The starting design was an antibody Fv of 226 residues, modelled against a DUF4087 domain-containing protein from Roseibium. Its heavy chain lay across several target strands and a loop near the C-terminus, while its light chain met the neighbouring loops and a short helix. All structures and outcomes described here were computed rather than measured, so every effect on binding is a prediction.

The target sequence was: MDGNWKIFRAAGLSVFLTGALGSGWAAAAETRCGWIQNPTPGNWWFTDADETWTIRTQGTPWEPLGMDRIGDISAGDYRKSNGNYGYGCACAEADTSIYEGEPYITAIHSFTQIPLSRCDSDPALAQ

The starting design, numbered sequentially along each chain rather than by an antibody convention, was: VH: EVQLVESGGGLVQPGGSLRLSCAASGFTITDYWMDWVRQAPGKGLEWVADVYAGTGNPIYNQRFKGRFTLSVDRSKNTLYLQMNSLRAEDTAVYYCARASLASGSLAYWGQGTLVTVSS VL: DIQMTQSPSSLSASVGDRVTITCKASQDIIYYLAWYQQKPGKAPKLLIYSASSLETGVPSRFSGSGSGTDFTLTISSLQPEDFATYYCQQYDDYPFTFGQGTKVEIK

Predicted complex (target, then binder):
Amino acid sequence: MDGNWKIFRAAGLSVFLTGALGSGWAAAAETRCGWIQNPTPGNWWFTDADETWTIRTQGTPWEPLGMDRIGDISAGDYRKSNGNYGYGCACAEADTSIYEGEPYITAIHSFTQIPLSRCDSDPALAQ
Amino acid sequence: EVQLVESGGGLVQPGGSLRLSCAASGFTITDYWMDWVRQAPGKGLEWVADVYAGTGNPIYNQRFKGRFTLSVDRSKNTLYLQMNSLRAEDTAVYYCARASLASGSLAYWGQGTLVTVSS
Amino acid sequence: DIQMTQSPSSLSASVGDRVTITCKASQDIIYYLAWYQQKPGKAPKLLIYSASSLETGVPSRFSGSGSGTDFTLTISSLQPEDFATYYCQQYDDYPFTFGQGTKVEIK
């Protein structure tokens, strides 16, 4: 069980999750824009034009570095889908990995919640 | 260094057409919202259109009612504004701008290109 | 369309003065409000985004406040380079709209 604030390593495959601090982290952090989703407590996804990325799920002991940069999405422009839980639109500079065939966000370097109209107007982000 | 260089402005008669170009350098245009904003001489700023240049459809200020078409050429890293059926009130400096992903607002601007619609 | 109304349309001030410009939205825009500075013959320059966040490289004498419909730009101690026209802009919903501008002139 790796602590919630550290970069983690996918078994056998994650360049970015390597414990070394060298430049071998391969992919530079990418800027991604799309839906930031928190539909239920402890469950977070980010859906851009490419993938639905897992940020964190309930019952796991880990989360990406920089998870706290997301903040309270209900304070911005957001849409309720379950009580006070729901989703917003955001851009993030993030590191990603594929672990056992599943896409994850492993670090968040910056996060900006933007108006829902930005995501609503992008057909690649149609829900 | 981020640069935006507009071109294609000039003098045109009413009813004419122009295509404005915004050549971007120092960044990949398809990663950003790109905007056109205009300013008539001595007047305020008016938003014209934008697009998330990678995957989005353009969104237009409806006051231009289909006379303007925004497009992206990824291979040239360039944003275009095709302006048709031009009118005297379209006389303005046209700015290209890039939204900041950190702010969501227009952080980078070109120096503009002047369009004059006059008979 | 969301109308943005700035006050005043113009003002005269001296170096060192505290200057306050207001911007009112015709509907709730949460905090999706930006402030721009424009000098004659130049492109606008972003000062404030998200109502109160200072853009990188902008002097700390600039500050923004407000949420919902009522917003304020403050210059705490006006400098010679601050004589310009200032615009607010909402980017909450399309079409994005600017205020009419506030010209700050030397007294």

Target Arg118, in the helix, formed a salt bridge with heavy-chain Asp50 and was flanked by heavy-chain Trp33 and light-chain Phe96. The backbone of CDR-H3 hydrogen-bonded to target Thr112 and Arg118. CDR-H2 reached target Ser121 through Ala124, and the light-chain loops covered target Gly76, Asp77, Ile114, Pro115 and Ser117. Each mutation was made on the best design so far and compared with it.

Mutating heavy-chain tryptophan 33 to tyrosine improved the predicted affinity, and the change was carried forward. This CDR-H1 tryptophan had rested against target Cys33, Cys91, Ile114 and Arg118, and tyrosine kept all but Cys33. Nearby, heavy-chain Asp31 gained a contact with target Thr31, while heavy-chain Leu101 lost its contact with target Cys91. The smaller ring may have let the loops settle more comfortably, although the contacts alone did not explain the gain.

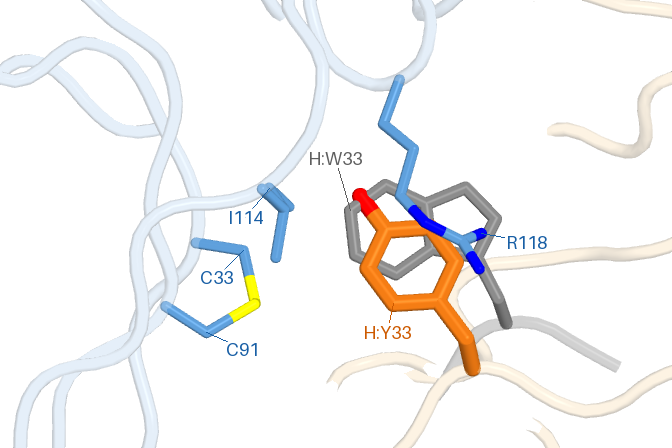
Heavy-chain tryptophan 33 (gray) to tyrosine (orange) is shown with target Cys33, Cys91, Ile114 and Arg118 (blue). Each close-up shows one of several predicted models, with close polar atoms joined by dashes; the text goes by what most predictions agree on, which may be fewer bonds.

In the heavy-chain tyrosine 52 to phenylalanine variant, the modelled interaction was essentially preserved. Either ring lay against target Cys33, suggesting that the hydroxyl contributed little at this CDR-H2 position. Tyrosine was retained.

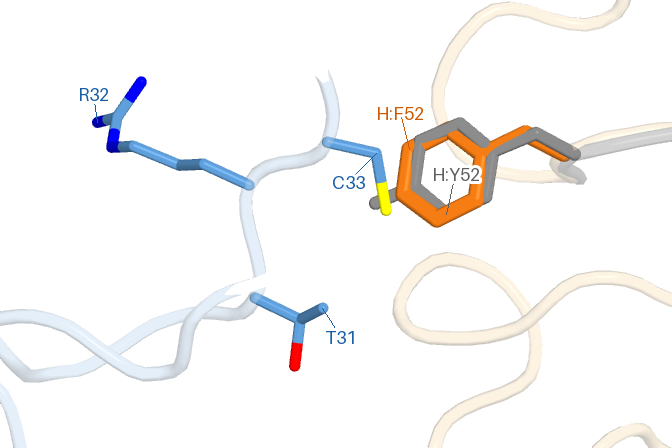
Heavy-chain tyrosine 52 to phenylalanine is shown with target Thr31, Arg32 and Cys33.

According to the model, changing heavy-chain leucine 101 to alanine probably lowered affinity a great deal, and it was not kept. From CDR-H3, leucine had covered target strand residues Thr31 and Glu93 while its backbone hydrogen-bonded to target Thr112. The alanine variant could not be placed reliably on the target. Since alanine can make the same backbone bond, the loss likely reflected the missing nonpolar bulk.

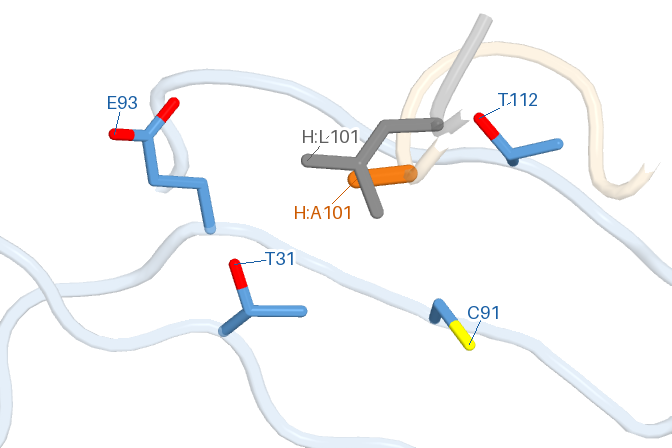
Heavy-chain leucine 101 to alanine is shown with target Thr31, Cys91, Glu93 and Thr112.

The affinity predicted for light-chain tyrosine 94 to histidine trailed far behind that of the best design so far. In that design, the CDR-L3 tyrosine leaned on target Ser117 and Ser121 and hydrogen-bonded to target Arg118. Histidine gave no dependable binding arrangement and was discarded. Its shorter, more polar side chain perhaps could not both cover the helix and reach the arginine.

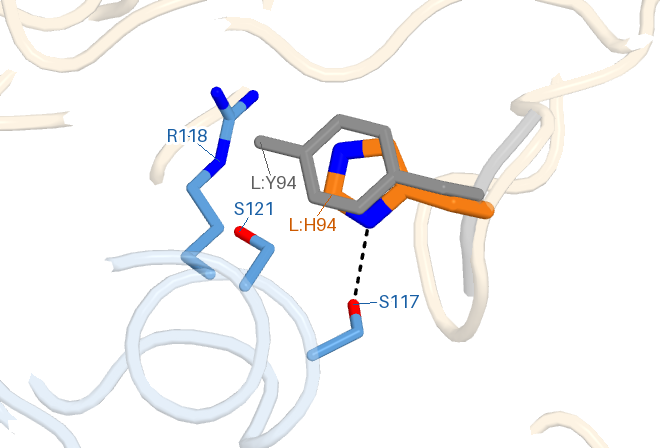
Light-chain tyrosine 94 to histidine is shown with target Ser117, Arg118 and Ser121.

When light-chain aspartate 92 was changed to tryptophan, computed binding fell sharply, so aspartate stayed. This CDR-L3 residue had hydrogen-bonded through its backbone to target Ser117, with its negative charge close to that of target Asp77. Tryptophan removed that charge, yet left the position of the Fv uncertain. Its large ring may have cost more through crowding than was gained by relieving repulsion.

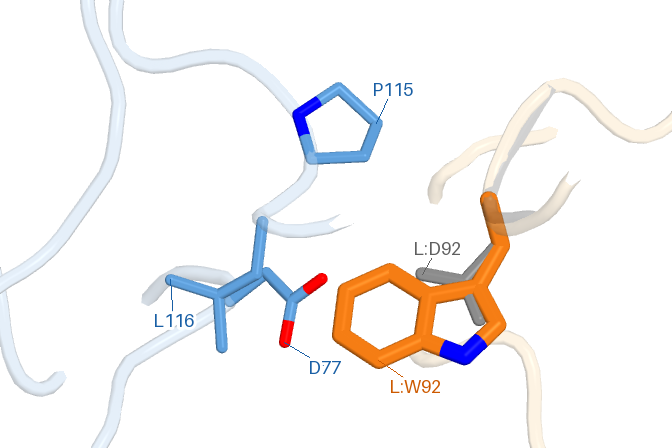
Light-chain aspartate 92 to tryptophan is overlaid on the earlier design's pose, with target Asp77, Pro115 and Leu116.

Heavy-chain aspartate 50 to tyrosine was classified by the model as strongly affinity-reducing and was set aside. The CDR-H2 aspartate had paired with the positive charge of target Arg118, and with tyrosine no trustworthy complex emerged. A neutral ring cannot form that salt bridge, and its size may have added to the penalty.

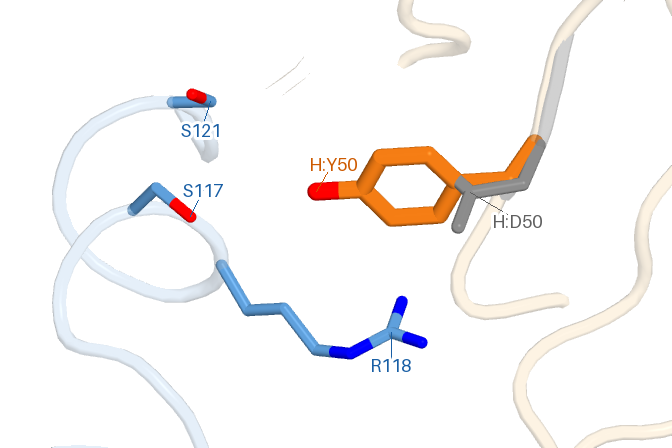
Heavy-chain aspartate 50 to tyrosine is overlaid on the earlier design's pose, with target Ser117, Arg118 and Ser121.

Mutating light-chain tyrosine 31 to leucine compromised the predicted affinity, and tyrosine was kept. Its ring, in CDR-L1, had lain against target Gly76, whereas the leucine variant had no well-defined placement. Glycine leaves the backbone exposed, and a flat ring plausibly fitted that surface better than a branched side chain.

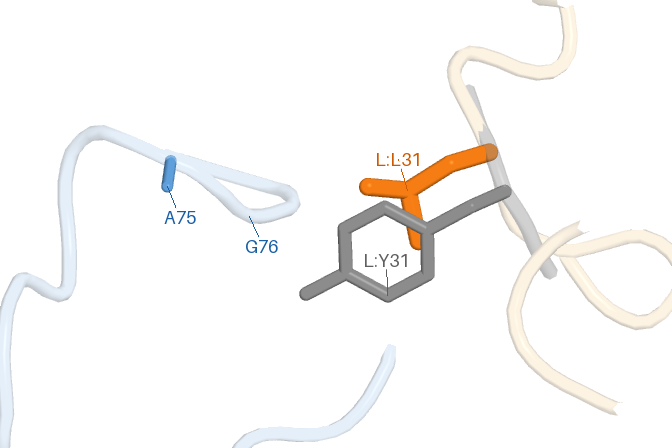
Light-chain tyrosine 31 to leucine is shown with target Ala75 and Gly76.

In the heavy-chain aspartate 50 to leucine variant, the modelled interaction was greatly weakened, and the mutation was dropped. Leucine could not replace the salt bridge to target Arg118, and the complex was again poorly determined. Because leucine resembles aspartate in shape, this result pointed to the lost charge more directly than the tyrosine variant had.

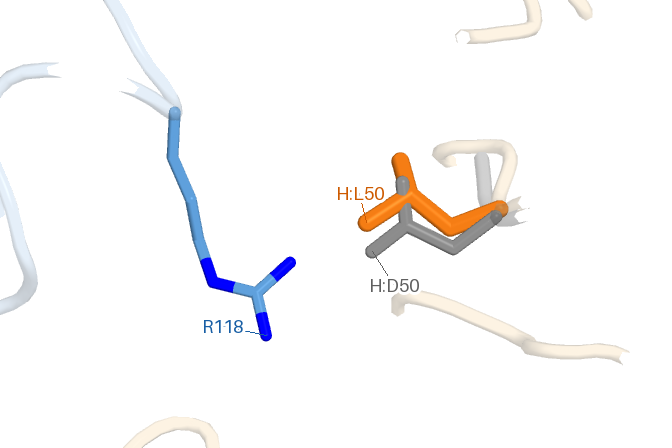
Heavy-chain aspartate 50 to leucine is shown with target Arg118.

The affinity expected from light-chain tyrosine 94 to tryptophan fell far short of that of the best design so far, which kept its tyrosine. No reliable structure showed whether the contacts with target Ser117, Arg118 and Ser121 survived. As both a smaller and a larger ring had fared badly, the helix seemed to favor the particular dimensions of tyrosine, its hydroxyl, or both.

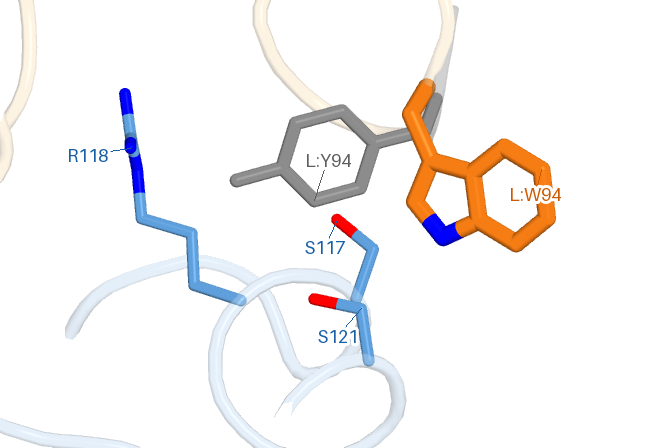
Light-chain tyrosine 94 to tryptophan is shown with target Ser117, Arg118 and Ser121.

When heavy-chain aspartate 50 was changed to glutamate, computed binding rose sharply, and this variant became the best design so far. The salt bridge to target Arg118 persisted, although light-chain Phe96 no longer touched that arginine. Glutamate carries the same charge on a side chain longer by one methylene group, which may have allowed a better distance or angle for the ion pair.

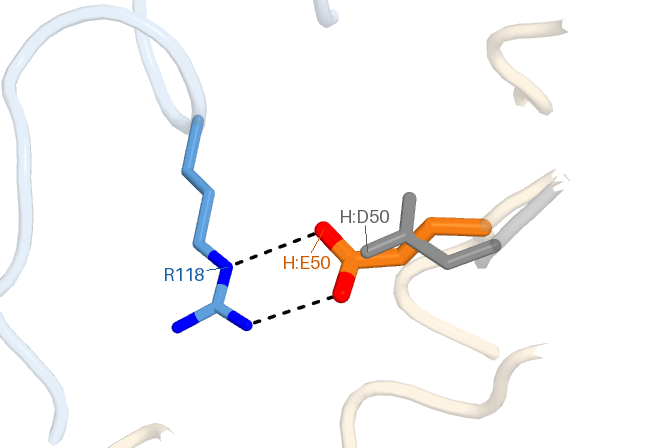
Heavy-chain aspartate 50 to glutamate is shown with target Arg118.

Heavy-chain threonine 55 to valine was predicted to be affinity-reducing and was not adopted. The CDR-H2 threonine had hydrogen-bonded to target Asp122 and sat closely against it and target Ala124. Valine only grazed these residues and target Ala49. It has nearly the same shape but bears a methyl in place of the hydroxyl, so the hydrogen bond had probably held the loops together.

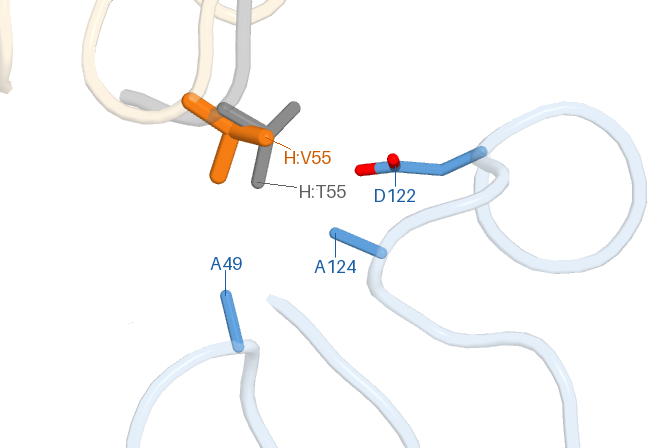
Heavy-chain threonine 55 to valine is shown with target Ala49, Asp122 and Ala124.

Mutating light-chain tyrosine 32 to glutamine severely compromised the predicted affinity, and tyrosine remained. This CDR-L1 residue had spanned separate target segments, hydrogen-bonding to the backbone of Asp77 while pressing against Asp77, Ile114 and Pro115. The glutamine variant could not be positioned with confidence. Glutamine can form hydrogen bonds, but presumably lacked the broad surface needed against isoleucine and proline.

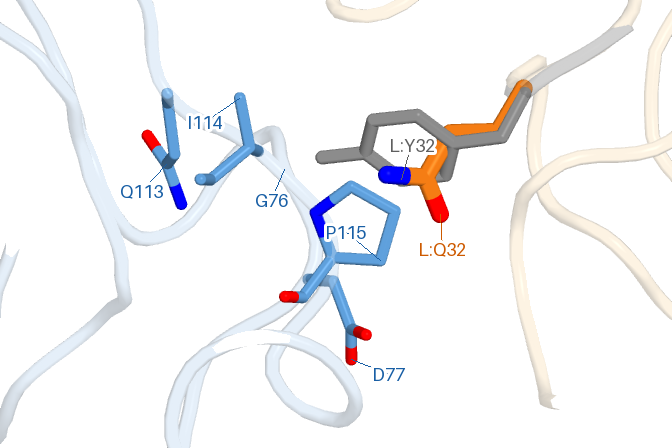
Light-chain tyrosine 32 to glutamine is overlaid on the earlier design's pose, with target Gly76, Asp77, Gln113, Ile114 and Pro115.

In the heavy-chain glycine 104 to leucine variant, the modelled interaction was weakened, and glycine was retained. The backbone hydrogen bond to target Arg118 survived, leucine added contacts with target Ile114 and Arg118, and light-chain Phe96 met the arginine again. These contacts did not explain the decline. A side chain here may have strained CDR-H3 or crowded the arginine.

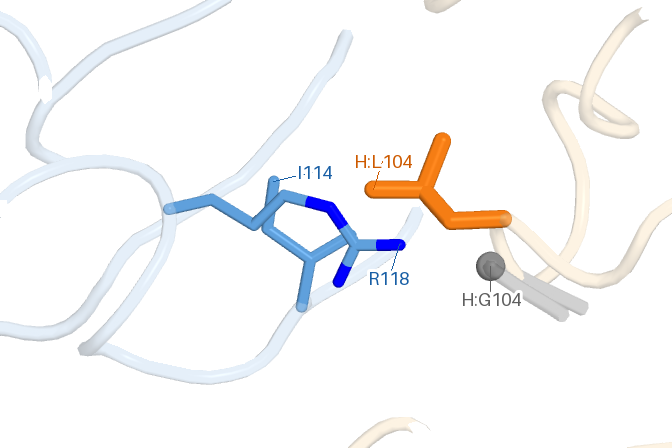
Heavy-chain glycine 104 to leucine is shown with target Ile114 and Arg118.

According to the model, changing light-chain aspartate 92 to serine probably raised affinity, and the mutation was carried forward. Serine kept the backbone hydrogen bond to target Ser117 without placing a negative charge beside target Asp77. Taken with the tryptophan variant, this suggested that removing the repulsion helped when the replacement was small.

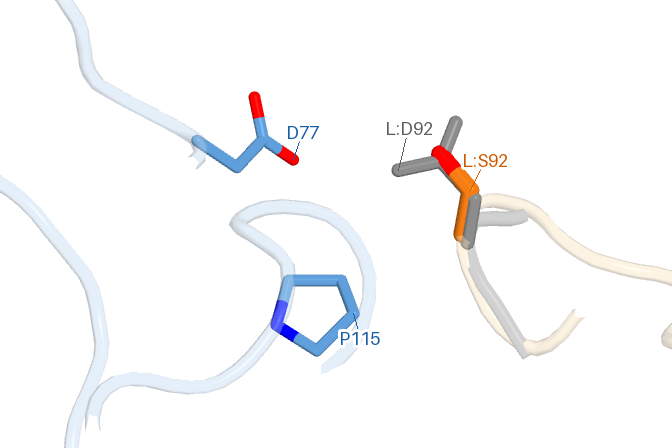
Light-chain aspartate 92 to serine is shown with target Asp77 and Pro115.

The best design overall combined heavy-chain tryptophan 33 to tyrosine, heavy-chain aspartate 50 to glutamate and light-chain aspartate 92 to serine. It was predicted to bind far better than the starting design, and its interface was modelled with confidence.

Its sequence was: VH: EVQLVESGGGLVQPGGSLRLSCAASGFTITDYYMDWVRQAPGKGLEWVAEVYAGTGNPIYNQRFKGRFTLSVDRSKNTLYLQMNSLRAEDTAVYYCARASLASGSLAYWGQGTLVTVSS VL: DIQMTQSPSSLSASVGDRVTITCKASQDIIYYLAWYQQKPGKAPKLLIYSASSLETGVPSRFSGSGSGTDFTLTISSLQPEDFATYYCQQYSDYPFTFGQGTKVEIK

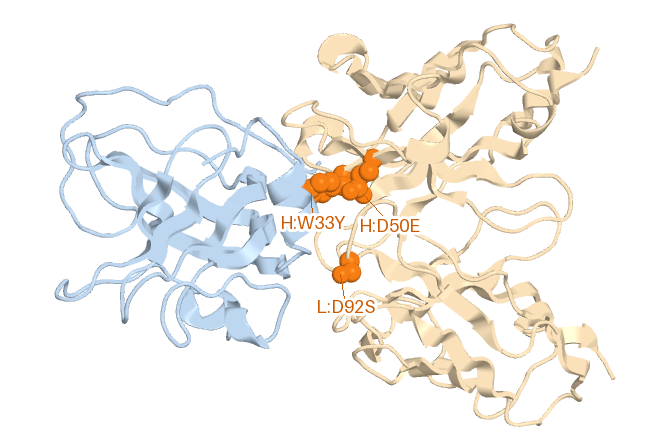
The final complex is shown with the target in pale blue, the binder in pale orange and the side chains that differ from the start as orange spheres.

Overall, the predictions favored a binder that met target Arg118 with an acid at heavy-chain position 50, preferably glutamate, and faced target Asp77 with a small, uncharged residue at light-chain position 92. They favored tyrosine at heavy-chain position 33 and light-chain positions 31, 32 and 94, leucine against the target strands at heavy-chain position 101, and a hydroxyl for target Asp122 at heavy-chain position 55. Either tyrosine or phenylalanine served at heavy-chain position 52. They argued against neutralizing the arginine's partner, trimming the CDR-H3 leucine, replacing those light-chain tyrosines, or adding bulk at light-chain position 92 or heavy-chain position 104, even where that bulk made new contacts.